# Fitting a nanobody to a Pseudomonas DUF3592 protein

The target is a DUF3592 domain-containing protein from Pseudomonas otitidis, or possibly one domain of it: MKLNTLLQVAIAGIVIYVGAKEALTLRSWTKATGTVTSVKYDRTARWADNEYTITIRLAYTVDGKTYTDISSRDVGGISLKSTLSLVQPGATVRIKYDPNEPWEAEVTDLGWSG

The starting binder is a nanobody of 121 residues: QVQLQESGGGLVQAGGSLRLSCAASGRTSRIYKMGWFRQAPGTEREFVAAIIRKDGTTYYADSVKGRFTISIDKAKNTVYLQMNSLKPEDTAVYYCAALVNVGGVNLSEYWGQGTQVTVSS

This is the structural model for those sequences.
């Protein structure tokens, strides 16, 4: 959603403001690309229906500064090999980060819930 | 490292409710997910419910679906287990657990001391 300058400074009606504030908070995170630097999986069958947890470490750059983040995802045994193949070191993943706290990021790729 | 402290256990009549709490301290930003397990005498510890810290995704054992609700207060690093419609077979020691990134891409499990829940008929 793109807002013009008058709309950006306008304090529009309370109902629109409340709903827009919640939506803008979720949309205020900035899209970027991270590079996977390491990956590991662990068997976690006791914790849910999923049998494994994949953990990646990734790096991304914001305004010339490098940040790292760690992201995990639960996968079933059938999906483990295919999911691991997508996140080997050197792979890129789509992320969003909080522009006010750039060290806070989420992986947003379809195969990786964030 | 992470430390977990449970509270809220006790004695309740069948059909009643209890709310368990588990406060996490230490390197709580490294917690991937938290959950509840339970163990009755002479049985293996069994999964009850879990929640992923970052996105709030929840998981439940079939035996508790529709009766128990897990939630998290990220600001307090505390998870809750709301237990409704309690049955005598829910009687157990309930343990809080956390799956925590302990460096690099390594995960470790951390456990609380357990809290007794007793459901009388």
């Amino acid at each position: 959603m793109k807002l013009n300058t008058l709309l950006q400074v306008a304090i529009a009606g309370i109902v629109i403001y409340v709903g827009a504030k919640e939506a803008l908070t979720l949309r205020s995170w900035t899209k970027a690309t991270g590079t996977v630097t390491s990956v590991k999986y662990d068997r976690t069958a006791r914790w849910a229906d999923n049998e494994y947890t994949i953990t990646i470490r990734l790096a991304y750059t914001v305004d010339g500064k490098t940040y790292t983040d760690i992201s995990s995802r639960d996968v079933g045994g059938i999906s483990l090999k295919s999911t691991l193949s997508l996140v080997q070191p050197g792979a890129t993943v789509r992320i969003k980060y909080d522009p006010n706290e750039p060290w806070e990021a989420e992986v947003t790729d379809l195969g990786w819930s964030g | 490292q992470v430390q977990l402290q449970e509270s809220g256990g006790g004695l309740v009549q069948a059909g009643g409710s209890l709310r368990l709490s588990c406060a996490a301290s230490g390197r709580t930003s490294r917690i991937y997910k938290m959950g509840w397990f339970r163990q009755a005498p002479g049985t293996e510890r069994e999964f009850v419910a879990a929640i992923i810290r970052k996105d709030g995704t929840t998981y439940y054992a079939d035996s508790v679906k529709g009766r128990f609700t897990i939630s998290i207060d990220k600001a307090k690093n505390t998870v809750y287990l709301q237990m409704n419609s309690l049955k005598p077979e829910d009687t157990a020691v309930y343990y809080c657990a956390a799956l925590v990134n302990v460096g690099g891409v390594n995960l470790s499990e951390y456990w609380g001391q357990g809290t007794q829940v007793t459901v009388s008929s």

The site includes the target's helical Trp47 and a strand surface bearing Lys40, Thr55, Ile70 and Asp74. The binder meets it with framework residues and three loops, CDR1, CDR2 and CDR3. Numbering is sequential along each chain and follows no antibody scheme.

Every structure and binding effect here comes from computation, with nothing measured. Each mutant carries one or more swaps in the current lead, meaning the best binder so far.

## The strand surface and the region around target Trp47 and Asp74

Would phenylalanine in place of Tyr59, isoleucine in place of Leu99 and histidine in place of Val105 give a better binder than the starting design?

No, the prediction is a worse one. Phe59 lacks the hydroxyl that hydrogen-bonds to target Asp74, and it shifts from target Ala48 to Asp49. His105 gives up valine's contacts with target Ser38, Ile56 and Arg57, while Ile99 still meets target Trp47. Either loss could matter, despite a new salt bridge from binder Arg30 to target Asp69.

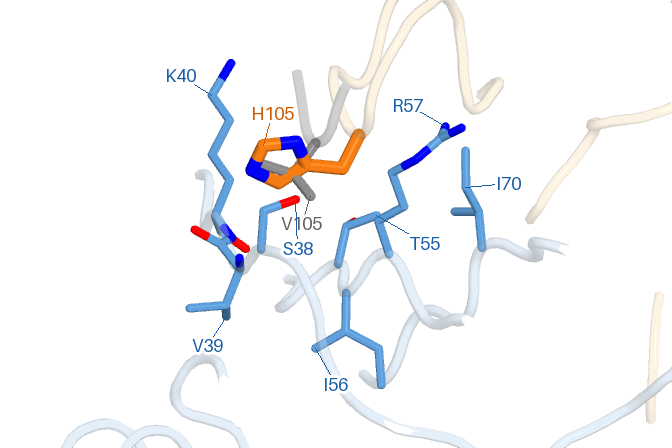
Histidine in place of Val105, with the old side chain gray, the new one orange and target residues including Val39, Lys40 and Thr55 blue. In every panel, a dashed line is a polar contact in that particular model; only those that persist from model to model count as bonds in the text.

True or false: would asparagine in place of Tyr59, glutamine in place of Asn101 and tyrosine in place of Val105 favor binding?

False; they are predicted to disfavor it. Gln101 adds a hydrogen bond to target Ser72, but the short Asn59 makes none to target Asp74. Tyr105 exchanges target Ile56 and Arg57 for Ile70. Positions 59 and 105 again change together, so their effects cannot be separated.

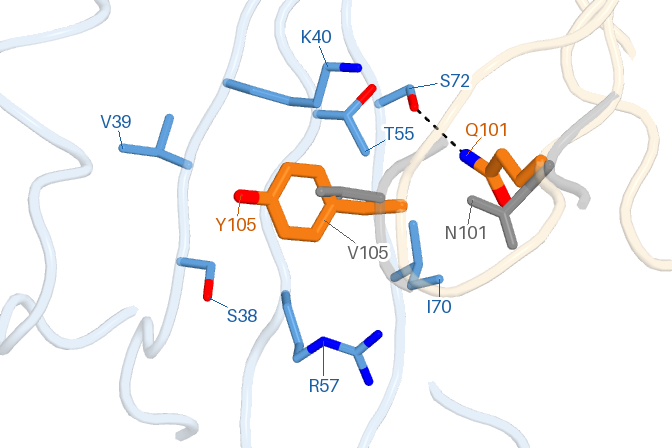
Tyrosine in place of Val105 and glutamine in place of Asn101 near target Lys40, Ile70 and Ser72, with the old binder laid onto the new pose.

Would serine in place of both Lys33 and Gly35 make the nanobody bind any differently?

Yes, far more weakly in the model. Binder Lys33 normally lies against target Trp47 and forms a salt bridge with target Asp74, while Gly35 just grazes that tryptophan. The mutant cannot be placed reliably, but serine plausibly lacks the length and charge to do lysine's jobs.

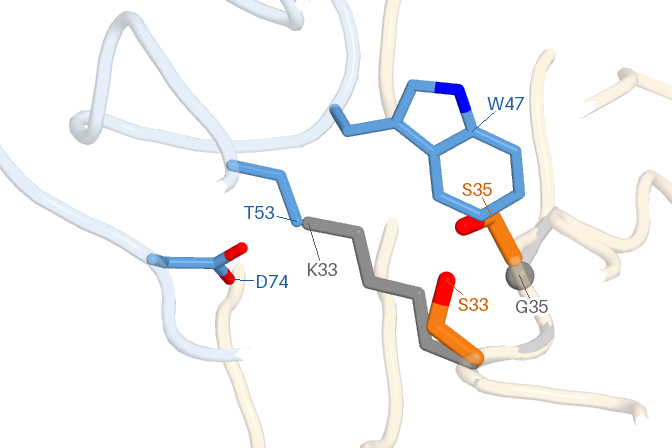
Serine in place of Lys33 and Gly35, laid onto the earlier pose beside target Trp47, Thr53 and Asp74.

Would glutamate in place of Tyr32 be worth keeping?

No, predicted binding declines. Tyrosine rests against target Thr53, Ser72, Arg73 and Asp74, hydrogen-bonding to that aspartate's backbone and side chain. Glutamate instead meets target Ile70 and bonds to Ser72, perhaps repelled by the aspartate. Binder Arg53 and Lys54 gain polar contacts, but binder Leu107 leaves target Thr53.

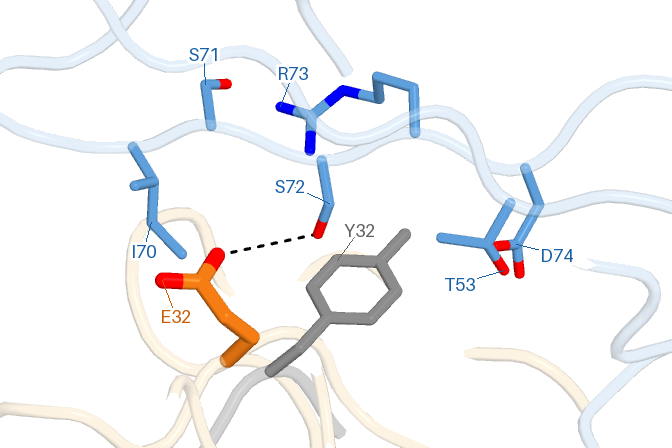
Glutamate in place of Tyr32, with target Thr53, Ile70, Ser72 and Asp74.

## The target's C-terminal end and the neighboring binder loops

Would ordering glycine in place of Asp55 give a better binder?

Yes, a better one is predicted, and it becomes the current lead. Aspartate has no lasting target contact, whereas glycine brushes target Ser113, and binder Lys54 now rests on target Gly114. Removing a charge or freeing the backbone may help CDR2 settle against the end of the target chain.

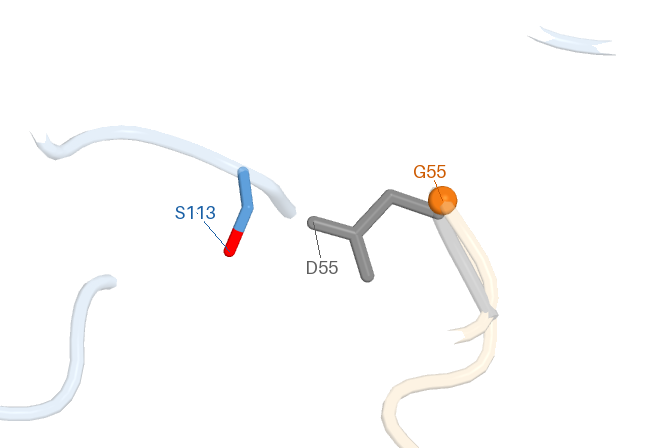
Glycine in place of Asp55 near target Ser113, with the old binder laid onto the new pose.

Is it true that phenylalanine in place of both Tyr32 and Val105, with alanine in place of Gly35, would favor binding?

No, the model has them weakening it. Phe32 keeps a ring against the target but loses the hydrogen bonds to target Asp74, a likely cost. Phe105 retains valine's partners, and Ala35 meets target Trp47 as binder Ala50 loses it.

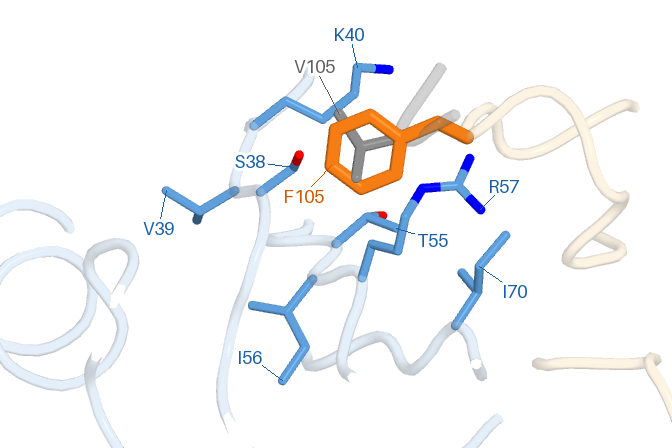
Phenylalanine in place of Val105, with target Ser38, Lys40, Thr55 and Arg57.

Would phenylalanine in place of Tyr32, glycine in place of Ile52 and tryptophan in place of Arg53 alter binding?

Yes, it is expected to weaken. Phe32 again cannot hydrogen-bond to target Asp74, and binder Tyr59 loses a bond to target Asn50. Position 52 trades faint contact with target Asp74 and Ser113 for faint contact with Gly114, and neither residue at 53 engages steadily. The missing hydroxyl is again a suspect, though not an isolated one.

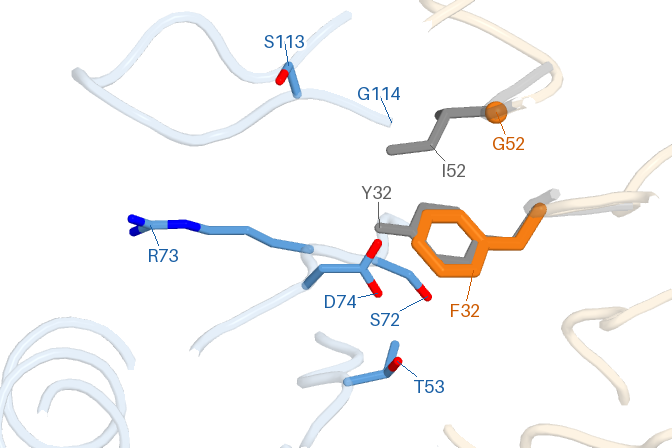
Phenylalanine in place of Tyr32 and glycine in place of Ile52, with target Ser72, Asp74 and Gly114.

If arginine in place of Lys33 and leucine in place of Ile52 were adopted, would they be worth keeping?

No, computed binding falls sharply. Arginine preserves the contact with target Trp47 and the salt bridge to Asp74, while Leu52 skims target Gly114. Binder Lys54 leaves that glycine for the backbone of target Ala105, and binder Tyr59 loses its bond to target Asn50. These modest shifts do not explain so large a drop.

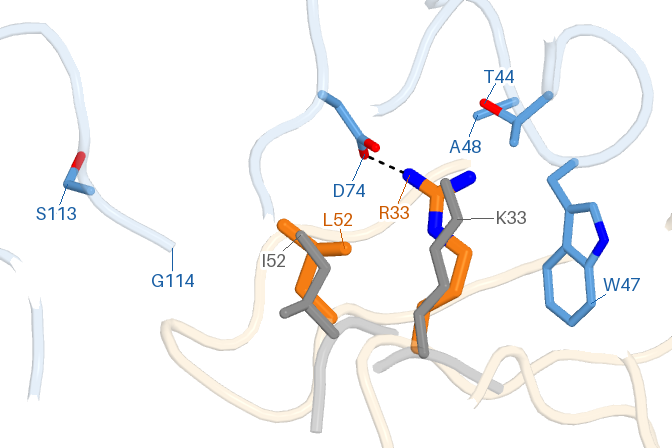
Arginine in place of Lys33 and leucine in place of Ile52, with target Trp47, Asp74 and Gly114.

Would leucine in place of Val105 make a better binder than the current lead?

No, it is modelled as a worse one. Leucine keeps most of valine's partners but misses target Ile56. Elsewhere, binder Tyr32 loses target Thr53 and its hydrogen bonds to Asp74, suggesting that the longer side chain shifts how this binder sits.

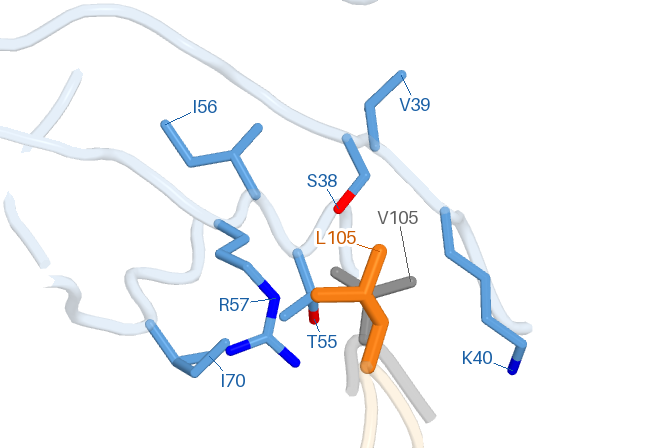
Leucine in place of Val105, with target Lys40, Thr55, Ile56 and Arg57.

True or false: would lysine in place of Tyr32, phenylalanine in place of Gly35 and histidine in place of Gly104 favor binding?

False; predicted binding is far worse, and no dependable arrangement emerges. The swaps remove the tyrosine that bonds to target Asp74 and add bulk where the glycines lightly meet target Trp47 and Ile70. Lost bonds and crowding are both plausible causes.

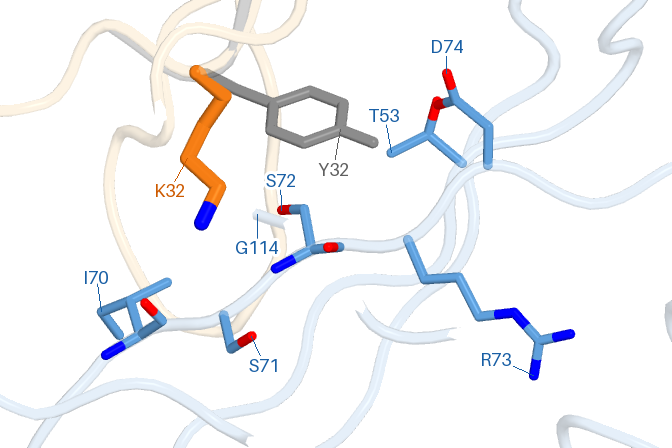
Lysine in place of Tyr32, laid onto the earlier pose near target Thr53, Ser72 and Asp74.

## CDR3 along the strands and helix

Would proline in place of Asn101 and aspartate in place of Gly103 change how well the nanobody binds?

Yes, it is predicted to bind more strongly, and both swaps join Gly55 in the current lead. Pro101 keeps target Ile70 and adds Thr55, although binder Val105 loses target Val39. Position 103 has no steady partner before or after. Proline may stiffen the loop in a useful shape, but the gain belongs to the pair.

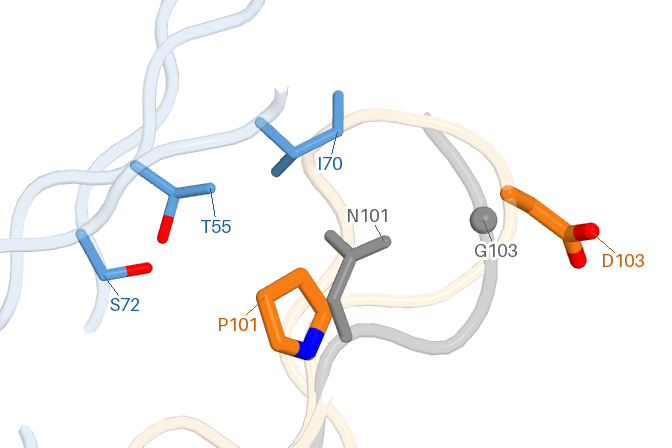
Proline in place of Asn101 and aspartate in place of Gly103, with target Thr55, Ile70 and Ser72.

Would glutamate in place of Val105 deserve to stay?

No, modelled binding declines steeply. Valine's packing against target Ser38, Lys40, Thr55, Ile56 and Arg57 gives way to just a backbone hydrogen bond with that lysine. Despite its positive residues, this patch appears to want a nonpolar side chain here.

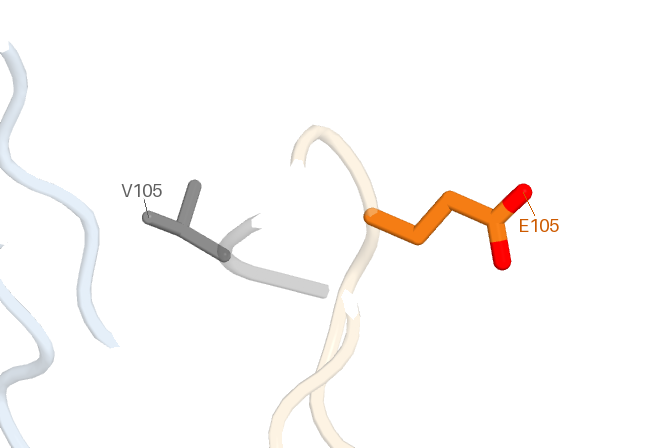
Glutamate in place of Val105, with the old binder laid onto the new pose.

Would ordering aspartate in place of Glu109 improve on the current lead?

No, the prediction is an equivalent binder, so Glu109 stays. Either acid forms a salt bridge with target Arg46 and a hydrogen bond to Trp47. The shorter reach seems sufficient, though binder Trp111 loses touch with that arginine.

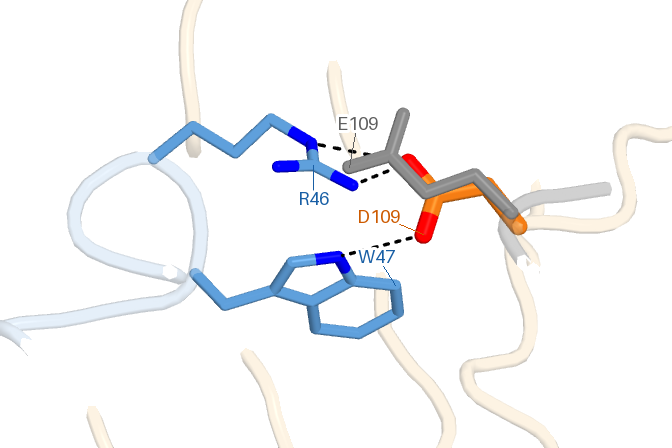
Aspartate in place of Glu109, with target Arg46 and Trp47.

## Around target Asp74 and Lys40

Is it true that asparagine in place of Lys33 would favor binding?

No, it is predicted to disfavor binding heavily, and the mutant has no trustworthy placement. Short, neutral asparagine cannot form the salt bridge to target Asp74 and probably covers Trp47 poorly. This single swap ties the loss to position 33 itself.

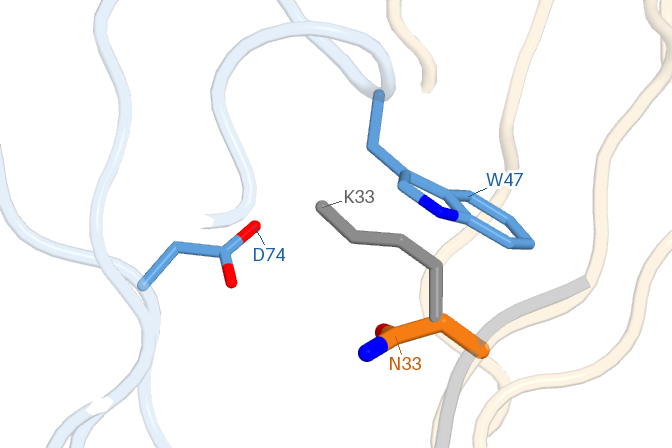
Asparagine in place of Lys33, laid onto the earlier pose beside target Trp47 and Asp74.

Would valine in place of Ile52 leave the nanobody binding any differently?

No, computed binding is essentially unchanged, and Ile52 stays. Both side chains are nonpolar, branch next to the backbone and only graze target Asp74. Binder Lys54 gains a hydrogen bond to the backbone of target Ala105, without evident benefit.

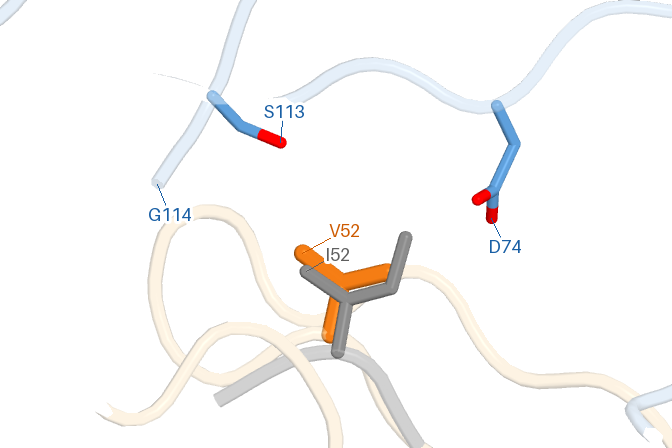
Valine in place of Ile52, with target Asp74, Ser113 and Gly114.

Would serine in place of Ile52 be worth adopting?

No, expected binding drops greatly. Only a faint contact with target Asp74 disappears, too little to explain the result. Isoleucine or valine may support CDR2's shape in a way that small, polar serine cannot.

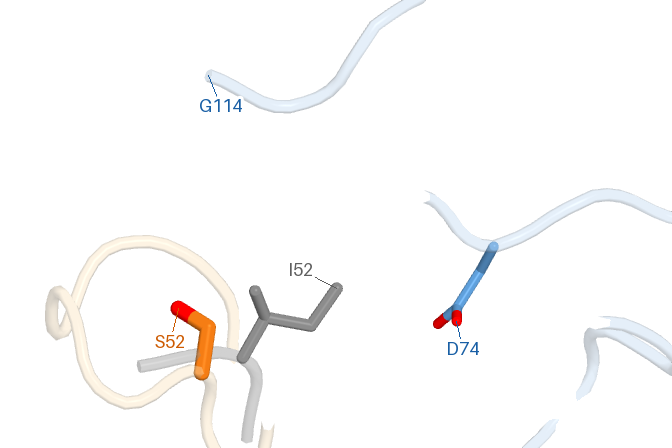
Serine in place of Ile52, with target Asp74 and Gly114.

Would threonine in place of Val102, leucine in place of Val105 and aspartate in place of Asn106 give a better binder?

Yes, the model favors this mutant, and all three swaps are kept. Asp106 turns a glancing contact with target Lys40 into a salt bridge, though it lies near the like-charged target Asp42. Leu105 adds target Val39 and Ile70 to valine's partners, and Thr102 newly brushes that isoleucine. Binder Ile52, Gly56 and Thr57 engage target Gly114, while binder Pro101 loses target Thr55. Leucine alone is unfavorable in an earlier lead, so either its surroundings now suit it or the other swaps outweigh its cost.

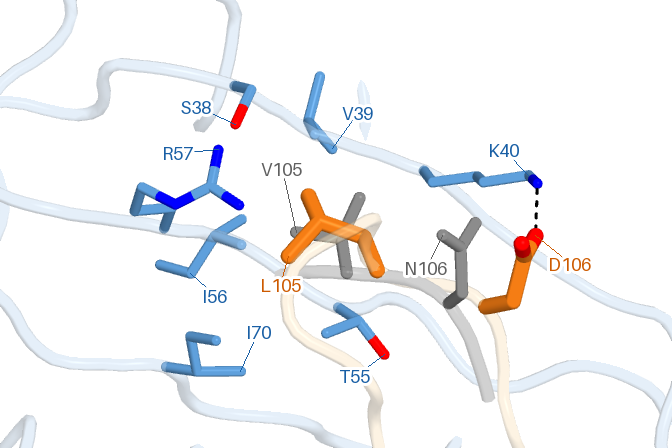
Leucine in place of Val105 and aspartate in place of Asn106, with target Val39, Lys40, Thr55 and Ile70.

## The whole interface

The best design carries Gly55, Pro101, Thr102, Asp103, Leu105 and Asp106. Its interface is modelled with confidence, and it is predicted to bind far better than the start.

Its sequence is: QVQLQESGGGLVQAGGSLRLSCAASGRTSRIYKMGWFRQAPGTEREFVAAIIRKGGTTYYADSVKGRFTISIDKAKNTVYLQMNSLKPEDTAVYYCAALVPTDGLDLSEYWGQGTQVTVSS

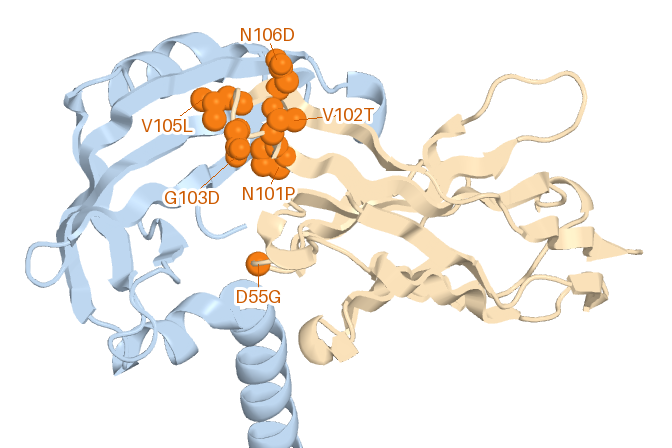
The final complex, with the target pale blue, the binder pale orange and side chains that differ from the start as orange spheres.

What does this target want from a binder?

The predictions favor a core built around target Trp47 and Asp74. Binder Phe37, Phe47, Ala50, Ala97 and Leu99 give the tryptophan a nonpolar surround, Tyr32 and Tyr59 offer hydroxyls to the aspartate, and Lys33 serves both. Either acid at binder position 109 can pair with target Arg46.

In the binder's loops, they favor isoleucine or valine at 52, glycine at 55, and Pro101 together with Asp103. Position 105 suits an aliphatic side chain: valine, or leucine accompanied by Thr102 and by Asp106, which pairs with target Lys40.

They argue against replacing binder Lys33 or Tyr32, or putting serine at 52 or glutamate at 105. Losing the Tyr59 hydroxyl, enlarging Gly35 and placing a ring at 105 also look unfavorable for the binder, though that evidence comes only from combined swaps.